The binder covered a stretch of β-sheet on the POTRA domain of Arabidopsis thaliana chloroplast outer envelope protein 80, along with a neighbouring helix and nearby loops. This surface mixed hydrophobic side chains with polar and charged ones.

Target sequence: AEVNNISIRFLDRKTGEPTKGKTSPETILRQLTTKKGQVYSMLQGKRDVDTVLAMGIMEDVSIIPQPAGDSGKVDLIMNCVER

The starting design was an antibody Fv: VH: EVQLVQSGAEVKKPGESLKISCKGSGYTFKYFSIGWVRQMPGKGLEWMGIILLENSRTRYSPSFQGQVTISADKSITTAYLQWSSLKASDTAMYYCARYGPGPGFTYDYWGQGTLVTVSS VL: DIVMTQTPLSSPVTLGQPASISCRSSQSLEISSLSSALSWLQQRPGQPPRLLIYKASNRASGVPDRFSGSGAGTDFTLKISRVEAEDVGVYYCMQDLWLVATFGGGTKVEIK

Predicted starting complex, target first:
Amino acid sequence: AEVNNISIRFLDRKTGEPTKGKTSPETILRQLTTKKGQVYSMLQGKRDVDTVLAMGIMEDVSIIPQPAGDSGKVDLIMNCVER
Amino acid sequence: EVQLVQSGAEVKKPGESLKISCKGSGYTFKYFSIGWVRQMPGKGLEWMGIILLENSRTRYSPSFQGQVTISADKSITTAYLQWSSLKASDTAMYYCARYGPGPGFTYDYWGQGTLVTVSS
Amino acid sequence: DIVMTQTPLSSPVTLGQPASISCRSSQSLEISSLSSALSWLQQRPGQPPRLLIYKASNRASGVPDRFSGSGAGTDFTLKISRVEAEDVGVYYCMQDLWLVATFGGGTKVEIK
């Protein structure tokens, strides 16, 4: 599926609920090889998760794909738990 | 404390409609998703589908696409599983489970189940 | 569709002895080089499923340390180091890599 949007979400360590992060989302987004308009690749997503983990400021990182409405595209949410 | 409380057992006849509910509490409902799982008598677990509460989008297992409707009312923190016309083969236990952000990104809390019996 | 194959179907175990349950996926479940989208659920008789293990090897809150998970990619194992009476039930592996979940067929653990 084609990537419609990529967003960064910071999560509370205990509850898993969204929280205000200390890291700028742009700092994380510029590390990613996955781009809007590309066909989403699981391998590329895995590499992007590893790249963000390698920054050394995250306890946990995951990508969750979601349907982008009826478009046949996917929205990607990168969930980050900061150290 | 996170809880998912499901509506009570149902006894129905083929052809009748049914809507069962799953009420979440102890967390911010809209940030998580609710999935539905069927367990036929004496059988294993089958994933039916999920509703993403942030945007109300749904995704269904191919086996259940067109067979059921998953919906939610965020104002009362409740998700629903609905049939327009029940069949005897719909007799099963139905579970809701919370999916979403949190450790593991998996189904971490499960409802107690709703037994649906469909017989003539 | 990702197919989850679970063995054995039944695991009768003497109280206090170990049990080992295997799960194989038809596709890699890796989400990073260090984690996989594989969970283990316990269903005691008459009860709903309960999360035991997430990301292949992490115990959920309140789960005794006699439960351990291991594996990566396509091959995963749940071990119970010393089976207790309360461990009787059916155990399921579950993948949820792409928001869509699939379950293994279940393994019944019972005391012989």

Residues are numbered sequentially along each chain, not by an antibody scheme. All structures and all effects on binding were computed rather than measured. Each variant was made from the incumbent, the best design up to that point.

## Variant 1: light-chain K55M

Light-chain K55M was predicted to strongly disfavor complex formation. The lysine, in CDR-L2, had formed a salt bridge with target D60, which uncharged methionine cannot do. That loss may have contributed, but the variant could not be placed reliably on the target. The starting design remained the incumbent.

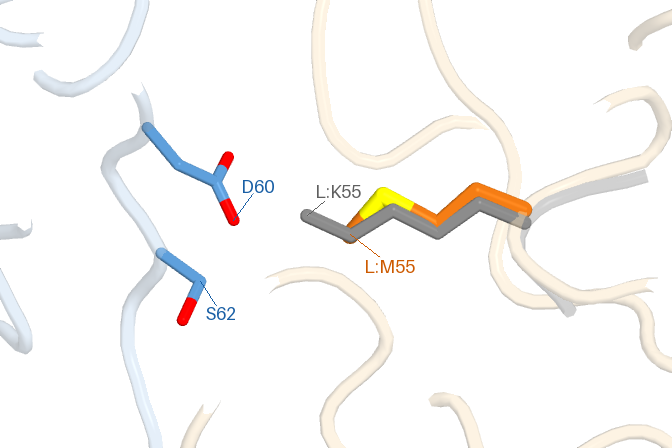
Light-chain K55M is shown near target D60 and S62, with the old side chain gray, the new one orange and target residues blue. The close-ups each come from a single predicted structure, whose polar contacts are dashed; the description keeps to bonds found in a majority of the models.

## Variant 2: light-chain S32Y

With light-chain S32Y, modelled binding deteriorated sharply. The small CDR-L1 serine had rested against V49 on the target helix. A tyrosine ring may have been too bulky there, although no dependable structure emerged to confirm it. Serine stayed.

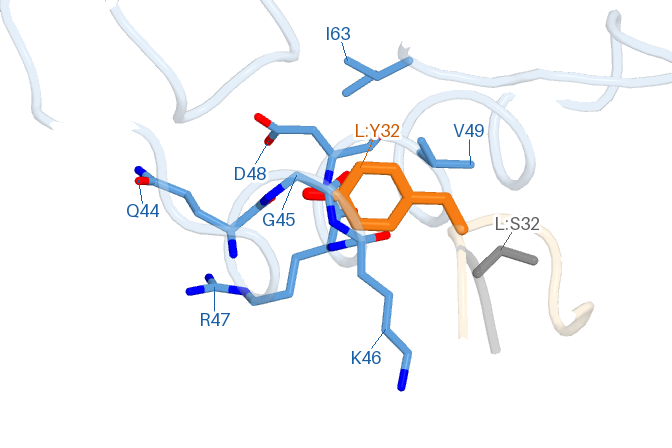
Light-chain S32Y is overlaid on the earlier design's pose, near target residues including K46 and V49.

## Variant 3: heavy-chain P101N + light-chain I31V

The computed effect of heavy-chain P101N + light-chain I31V was to strengthen binding. In CDR-H3, asparagine kept proline's contact with target L11 and also reached target G16, hydrogen-bonding to its backbone as a proline side chain cannot. The light-chain valine, like the isoleucine before it, only grazed target K46 and V49.

Elsewhere, heavy-chain F32 met target G16, and heavy-chain N55 and R57 gained hydrogen bonds to target Q66. Heavy-chain R57 and F105 lost contact with target G69 and I64, respectively. The asparagine's new bond was a plausible contributor, but the replacements were not tested separately. Both were carried forward.

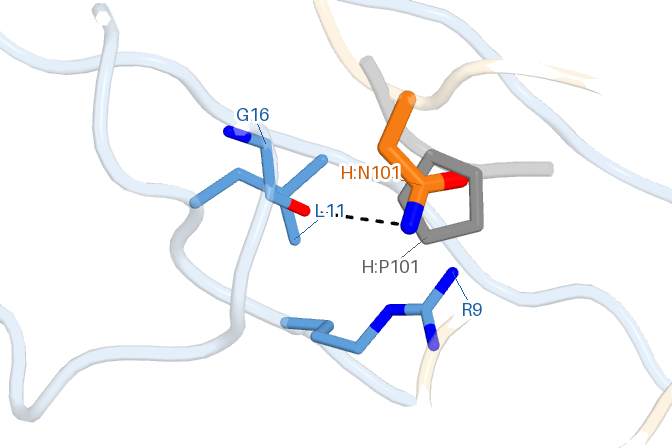
Heavy-chain P101N is shown with target R9, L11 and G16.

## Variant 4: heavy-chain L52Q + light-chain S33I

Heavy-chain L52Q + light-chain S33I did not appreciably alter predicted affinity. In CDR-H2, glutamine only brushed target Q66, where leucine had packed. In CDR-L1, isoleucine traded serine's side-chain hydrogen bond to target D50 for packing, while the backbone hydrogen bond survived. Light-chain L97 and W98 lost contact with target M42 and Y40, respectively. The incumbent was kept.

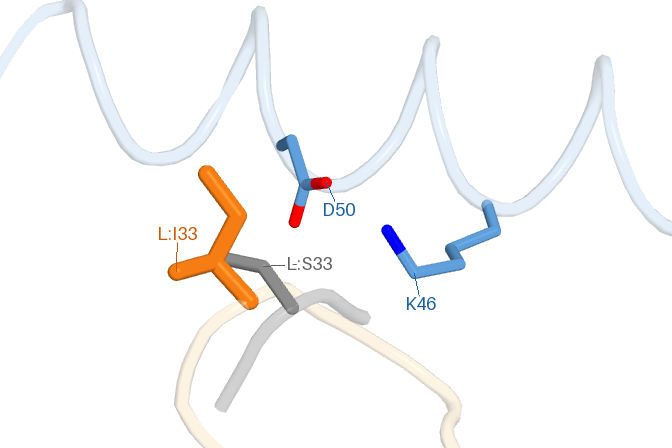
Light-chain S33I is shown with target K46 and D50.

## Variant 5: heavy-chain Y31S + light-chain W98Q

Heavy-chain Y31S + light-chain W98Q was expected to leave complex formation largely unaffected. Serine in CDR-H1 retained contact with target P18 but not E17, and glutamine in CDR-L3 retained target M42 and P65 but not Y40. Light-chain L99 also left target I64. A new hydrogen bond from heavy-chain N101 to target R9 may have offset the loss of the aromatic rings. Neither replacement was adopted.

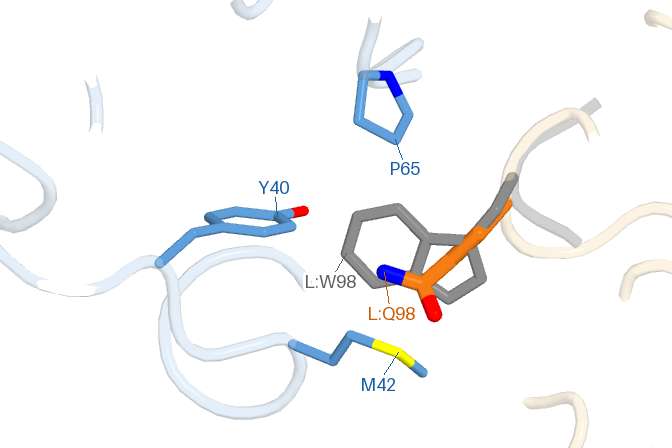
Light-chain W98Q is shown with target Y40, M42 and P65.

## Variant 6: heavy-chain R57L + light-chain S32D

With heavy-chain R57L + light-chain S32D, predicted binding fell far below the incumbent's. The CDR-H2 arginine had hydrogen-bonded to target Q66 and the P67 backbone and formed a salt bridge with target D75, all beyond a leucine side chain. The light-chain serine had lightly touched target K46, V49, D50 and L53, so aspartate risked repulsion from that D50. Either replacement could have been responsible, and no reliable complex was obtained. Both were dropped.

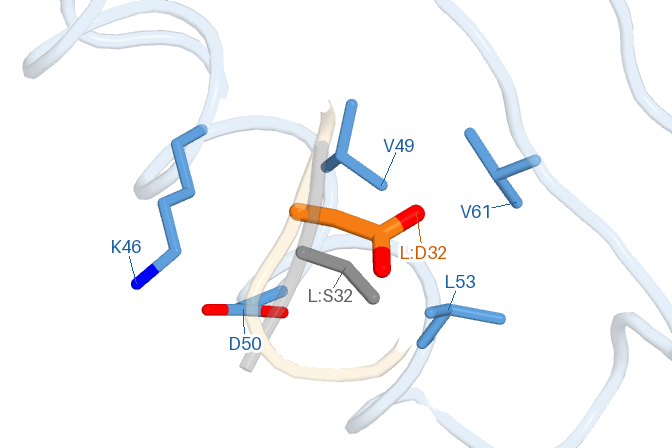
Light-chain S32D is shown with target K46, V49, D50, L53 and V61.

## Variant 7: light-chain K55N

The modelled effect of light-chain K55N was to weaken binding. The shorter, neutral asparagine lost the salt bridge to target D60 and found no lasting partner, while heavy-chain R57 lost its hydrogen bond to target Q66. Together with the earlier methionine, this suggested that the positive charge mattered. Lysine stayed.

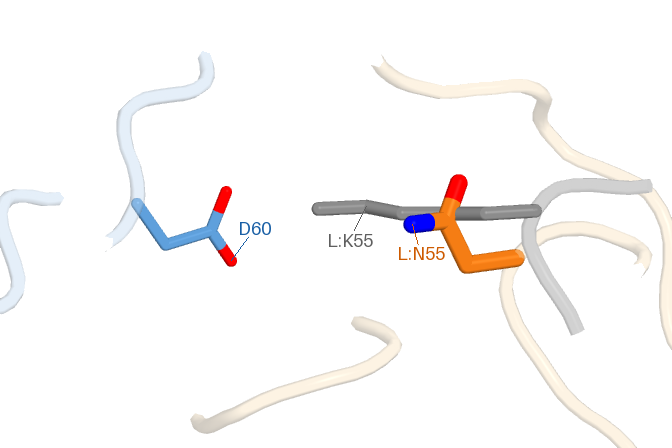
Light-chain K55N is shown with target D60.

## Variant 8: heavy-chain Y31S + light-chain S33P

Heavy-chain Y31S + light-chain S33P greatly decreased predicted affinity. The tyrosine had lain against target E17 and P18, and the light-chain serine had bonded to target D50 through both backbone and side chain. The new contacts could not be established.

Since heavy-chain Y31S had been tolerated in another pairing, proline was the likelier cause. Unlike the isoleucine tried there earlier, it lacks a backbone NH and restricts loop shape. The incumbent stood.

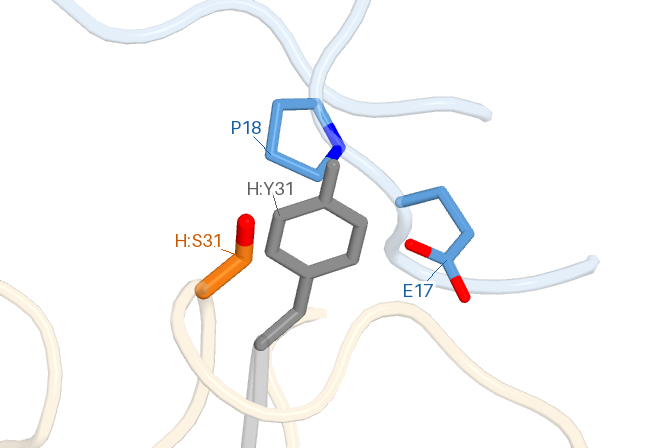
Heavy-chain Y31S is shown with target E17 and P18.

## Variant 9: heavy-chain L52Y

Heavy-chain L52Y was predicted to favor complex formation. Leucine had contacted target Q66, whereas tyrosine covered both Q66 and P67. Aromatic rings often stack well on proline, which may have outweighed the loss of the hydrogen bond between heavy-chain R57 and target Q66. This variant became the incumbent.

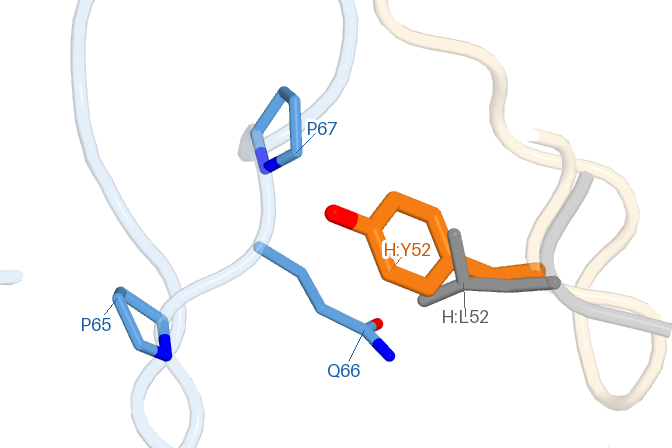
Heavy-chain L52Y is shown with target P65, Q66 and P67.

## Variant 10: light-chain V31A

With light-chain V31A, computed binding persisted essentially unchanged. Both side chains merely skimmed target K46 and V49, suggesting that this CDR-L1 position contributed little. Heavy-chain R57 gained packing against target P67, with no evident benefit. Valine was retained.

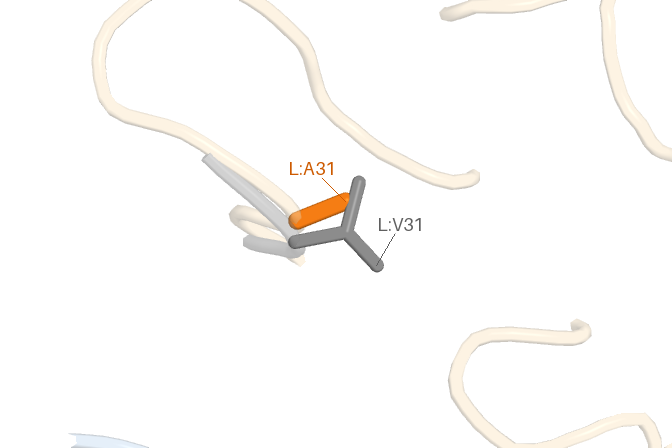
Light-chain V31A is shown with no target residue close enough to be drawn.

## Variant 11: heavy-chain R57Y + light-chain L99Y

Heavy-chain R57Y + light-chain L99Y weakened predicted binding. The heavy-chain tyrosine gave up arginine's salt bridge to target D75, backbone bond to P67 and contact with A68. It instead lay against target P67 and G69, bonding to the latter's backbone. In CDR-L3, the other tyrosine kept target P65 and exchanged Q66 for P67.

Heavy-chain R59 lost contact with target P67, and heavy-chain N101 lost its bond to target G16. The new packing apparently did not repay these losses, and the pair was discarded.

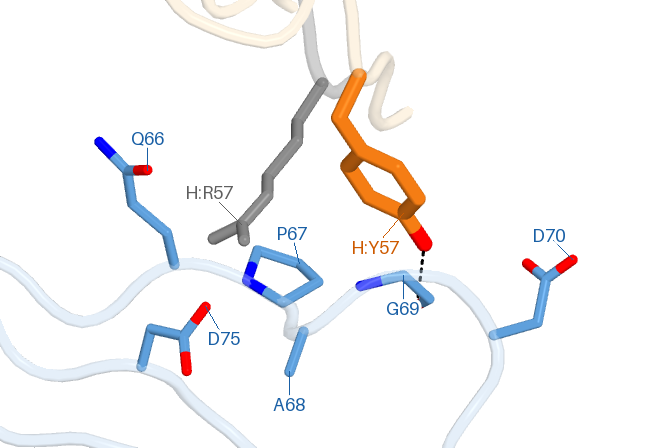
Heavy-chain R57Y is shown with target Q66 through D70 and D75.

## Variant 12: heavy-chain T28N + E54W

Heavy-chain T28N + E54W was expected to strongly disfavor complex formation. The CDR-H1 threonine had hydrogen-bonded to target E17, and the CDR-H2 glutamate had formed a salt bridge with target R9. Tryptophan removed that negative charge and added bulk, but the variant's placement was too uncertain to interpret, and neither replacement was tested alone. The incumbent remained.

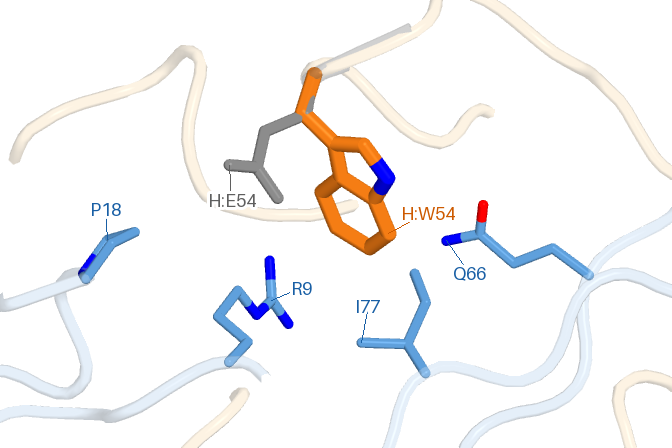
Heavy-chain E54W is overlaid on the earlier design's pose, with target R9, P18, Q66 and I77.

## Variant 13: heavy-chain N101V

With heavy-chain N101V, modelled binding deteriorated. Valine still touched target L11 but lost both the packing and the hydrogen bond at target G16, which heavy-chain F32 also left. This supported the idea that the position benefited from a polar group able to reach the target backbone. Asparagine stayed.

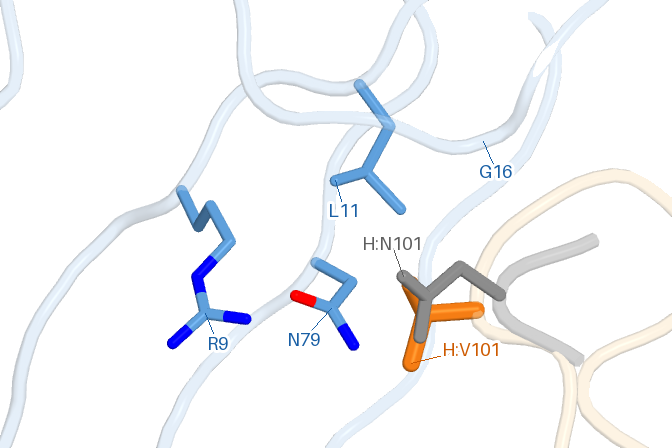
Heavy-chain N101V is shown with target R9, L11, G16 and N79.

## Variant 14: light-chain E30V

The predicted effect of light-chain E30V was to weaken binding. Valine preserved this CDR-L1 position's packing against target K46 but could not replace glutamate's salt bridge, so the charge pair probably mattered beyond simple contact. Glutamate was kept.

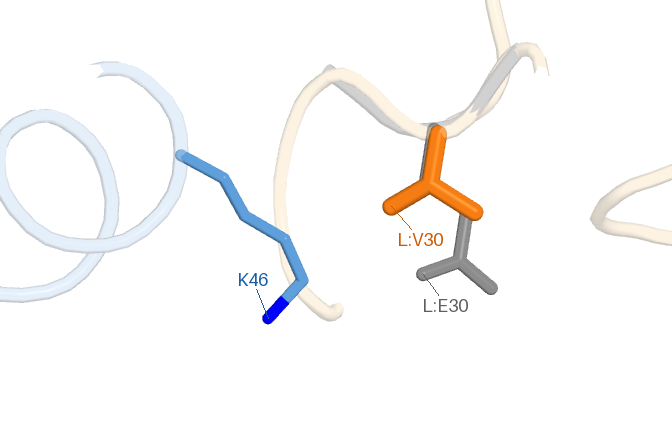
Light-chain E30V is shown with target K46.

## Variant 15: heavy-chain Y52S + light-chain E30T

Heavy-chain Y52S + light-chain E30T decreased computed affinity. Serine replaced the ring's packing on target Q66 and P67 with a hydrogen bond to Q66, and threonine touched target K46 without a salt bridge.

Heavy-chain N55 shifted its bond from target Q66 to the P67 backbone, heavy-chain R57 added contacts at target P67 and A68, and heavy-chain Y31 and F32 left target E17. Each replacement removed a feature that had seemed useful, so both may have contributed. Neither was kept.

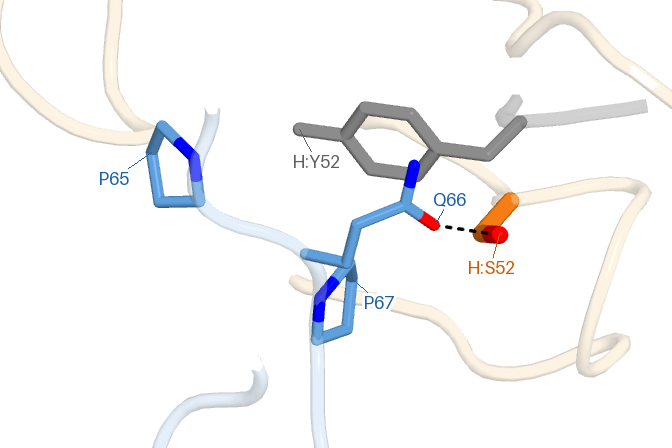
Heavy-chain Y52S is shown with target P65, Q66 and P67.

## Variant 16: heavy-chain Y31K + light-chain L34R

Heavy-chain Y31K + light-chain L34R was predicted to favor complex formation. Lysine kept contact with target P18 but lost E17. In CDR-L1, arginine just reached target L53, whereas leucine had made no consistent contact. These local changes did not explain the gain.

Farther away, the heavy-chain G100 backbone gained a hydrogen bond to target N79, while heavy-chain R57 and F105 gained packing on target G69 and D60, respectively. The benefit may therefore have been indirect. Both replacements were carried forward.

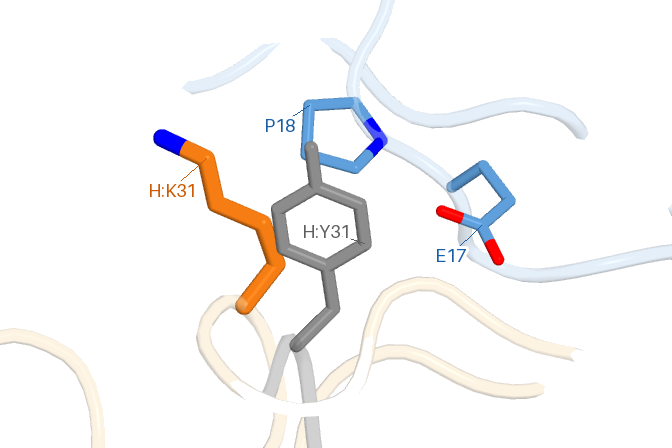
Heavy-chain Y31K is shown with target E17 and P18.

## The resulting design

Variant 16 was the best overall, with far better predicted binding than the start and a moderately confident modelled interface. It carried heavy-chain Y31K + L52Y + P101N and light-chain I31V + L34R.

Final sequence: VH: EVQLVQSGAEVKKPGESLKISCKGSGYTFKKFSIGWVRQMPGKGLEWMGIIYLENSRTRYSPSFQGQVTISADKSITTAYLQWSSLKASDTAMYYCARYGNGPGFTYDYWGQGTLVTVSS VL: DIVMTQTPLSSPVTLGQPASISCRSSQSLEVSSRSSALSWLQQRPGQPPRLLIYKASNRASGVPDRFSGSGAGTDFTLKISRVEAEDVGVYYCMQDLWLVATFGGGTKVEIK

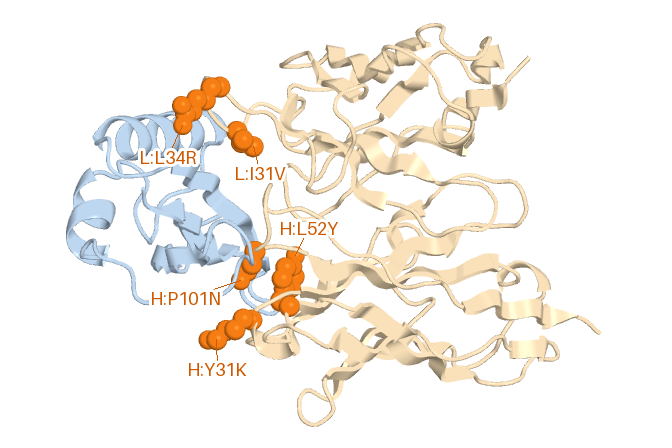
The final complex is shown with the target pale blue, the binder pale orange and the side chains that differ from the start as orange spheres.

The predictions favored matching this target's charges: light-chain K55 opposite target D60, and light-chain E30 opposite target K46. Heavy-chain E54 and R57, facing target R9 and D75, also appeared worth keeping, though they were changed only in pairs. At heavy-chain 52, the models preferred an aromatic ring over target Q66 and P67, and at heavy-chain 101, an asparagine that touched target L11 while bonding to the G16 backbone. Heavy-chain F105 packed across the sheet but was never varied.

Light-chain 31 was permissive, and heavy-chain 31 and light-chain 98 did not need to be aromatic. Heavy-chain K31 and light-chain R34 were favored together. The predictions argued against neutralizing the salt bridges or placing a bulky ring at light-chain 32 and, less certainly, against an acid at that position or a proline at light-chain 33.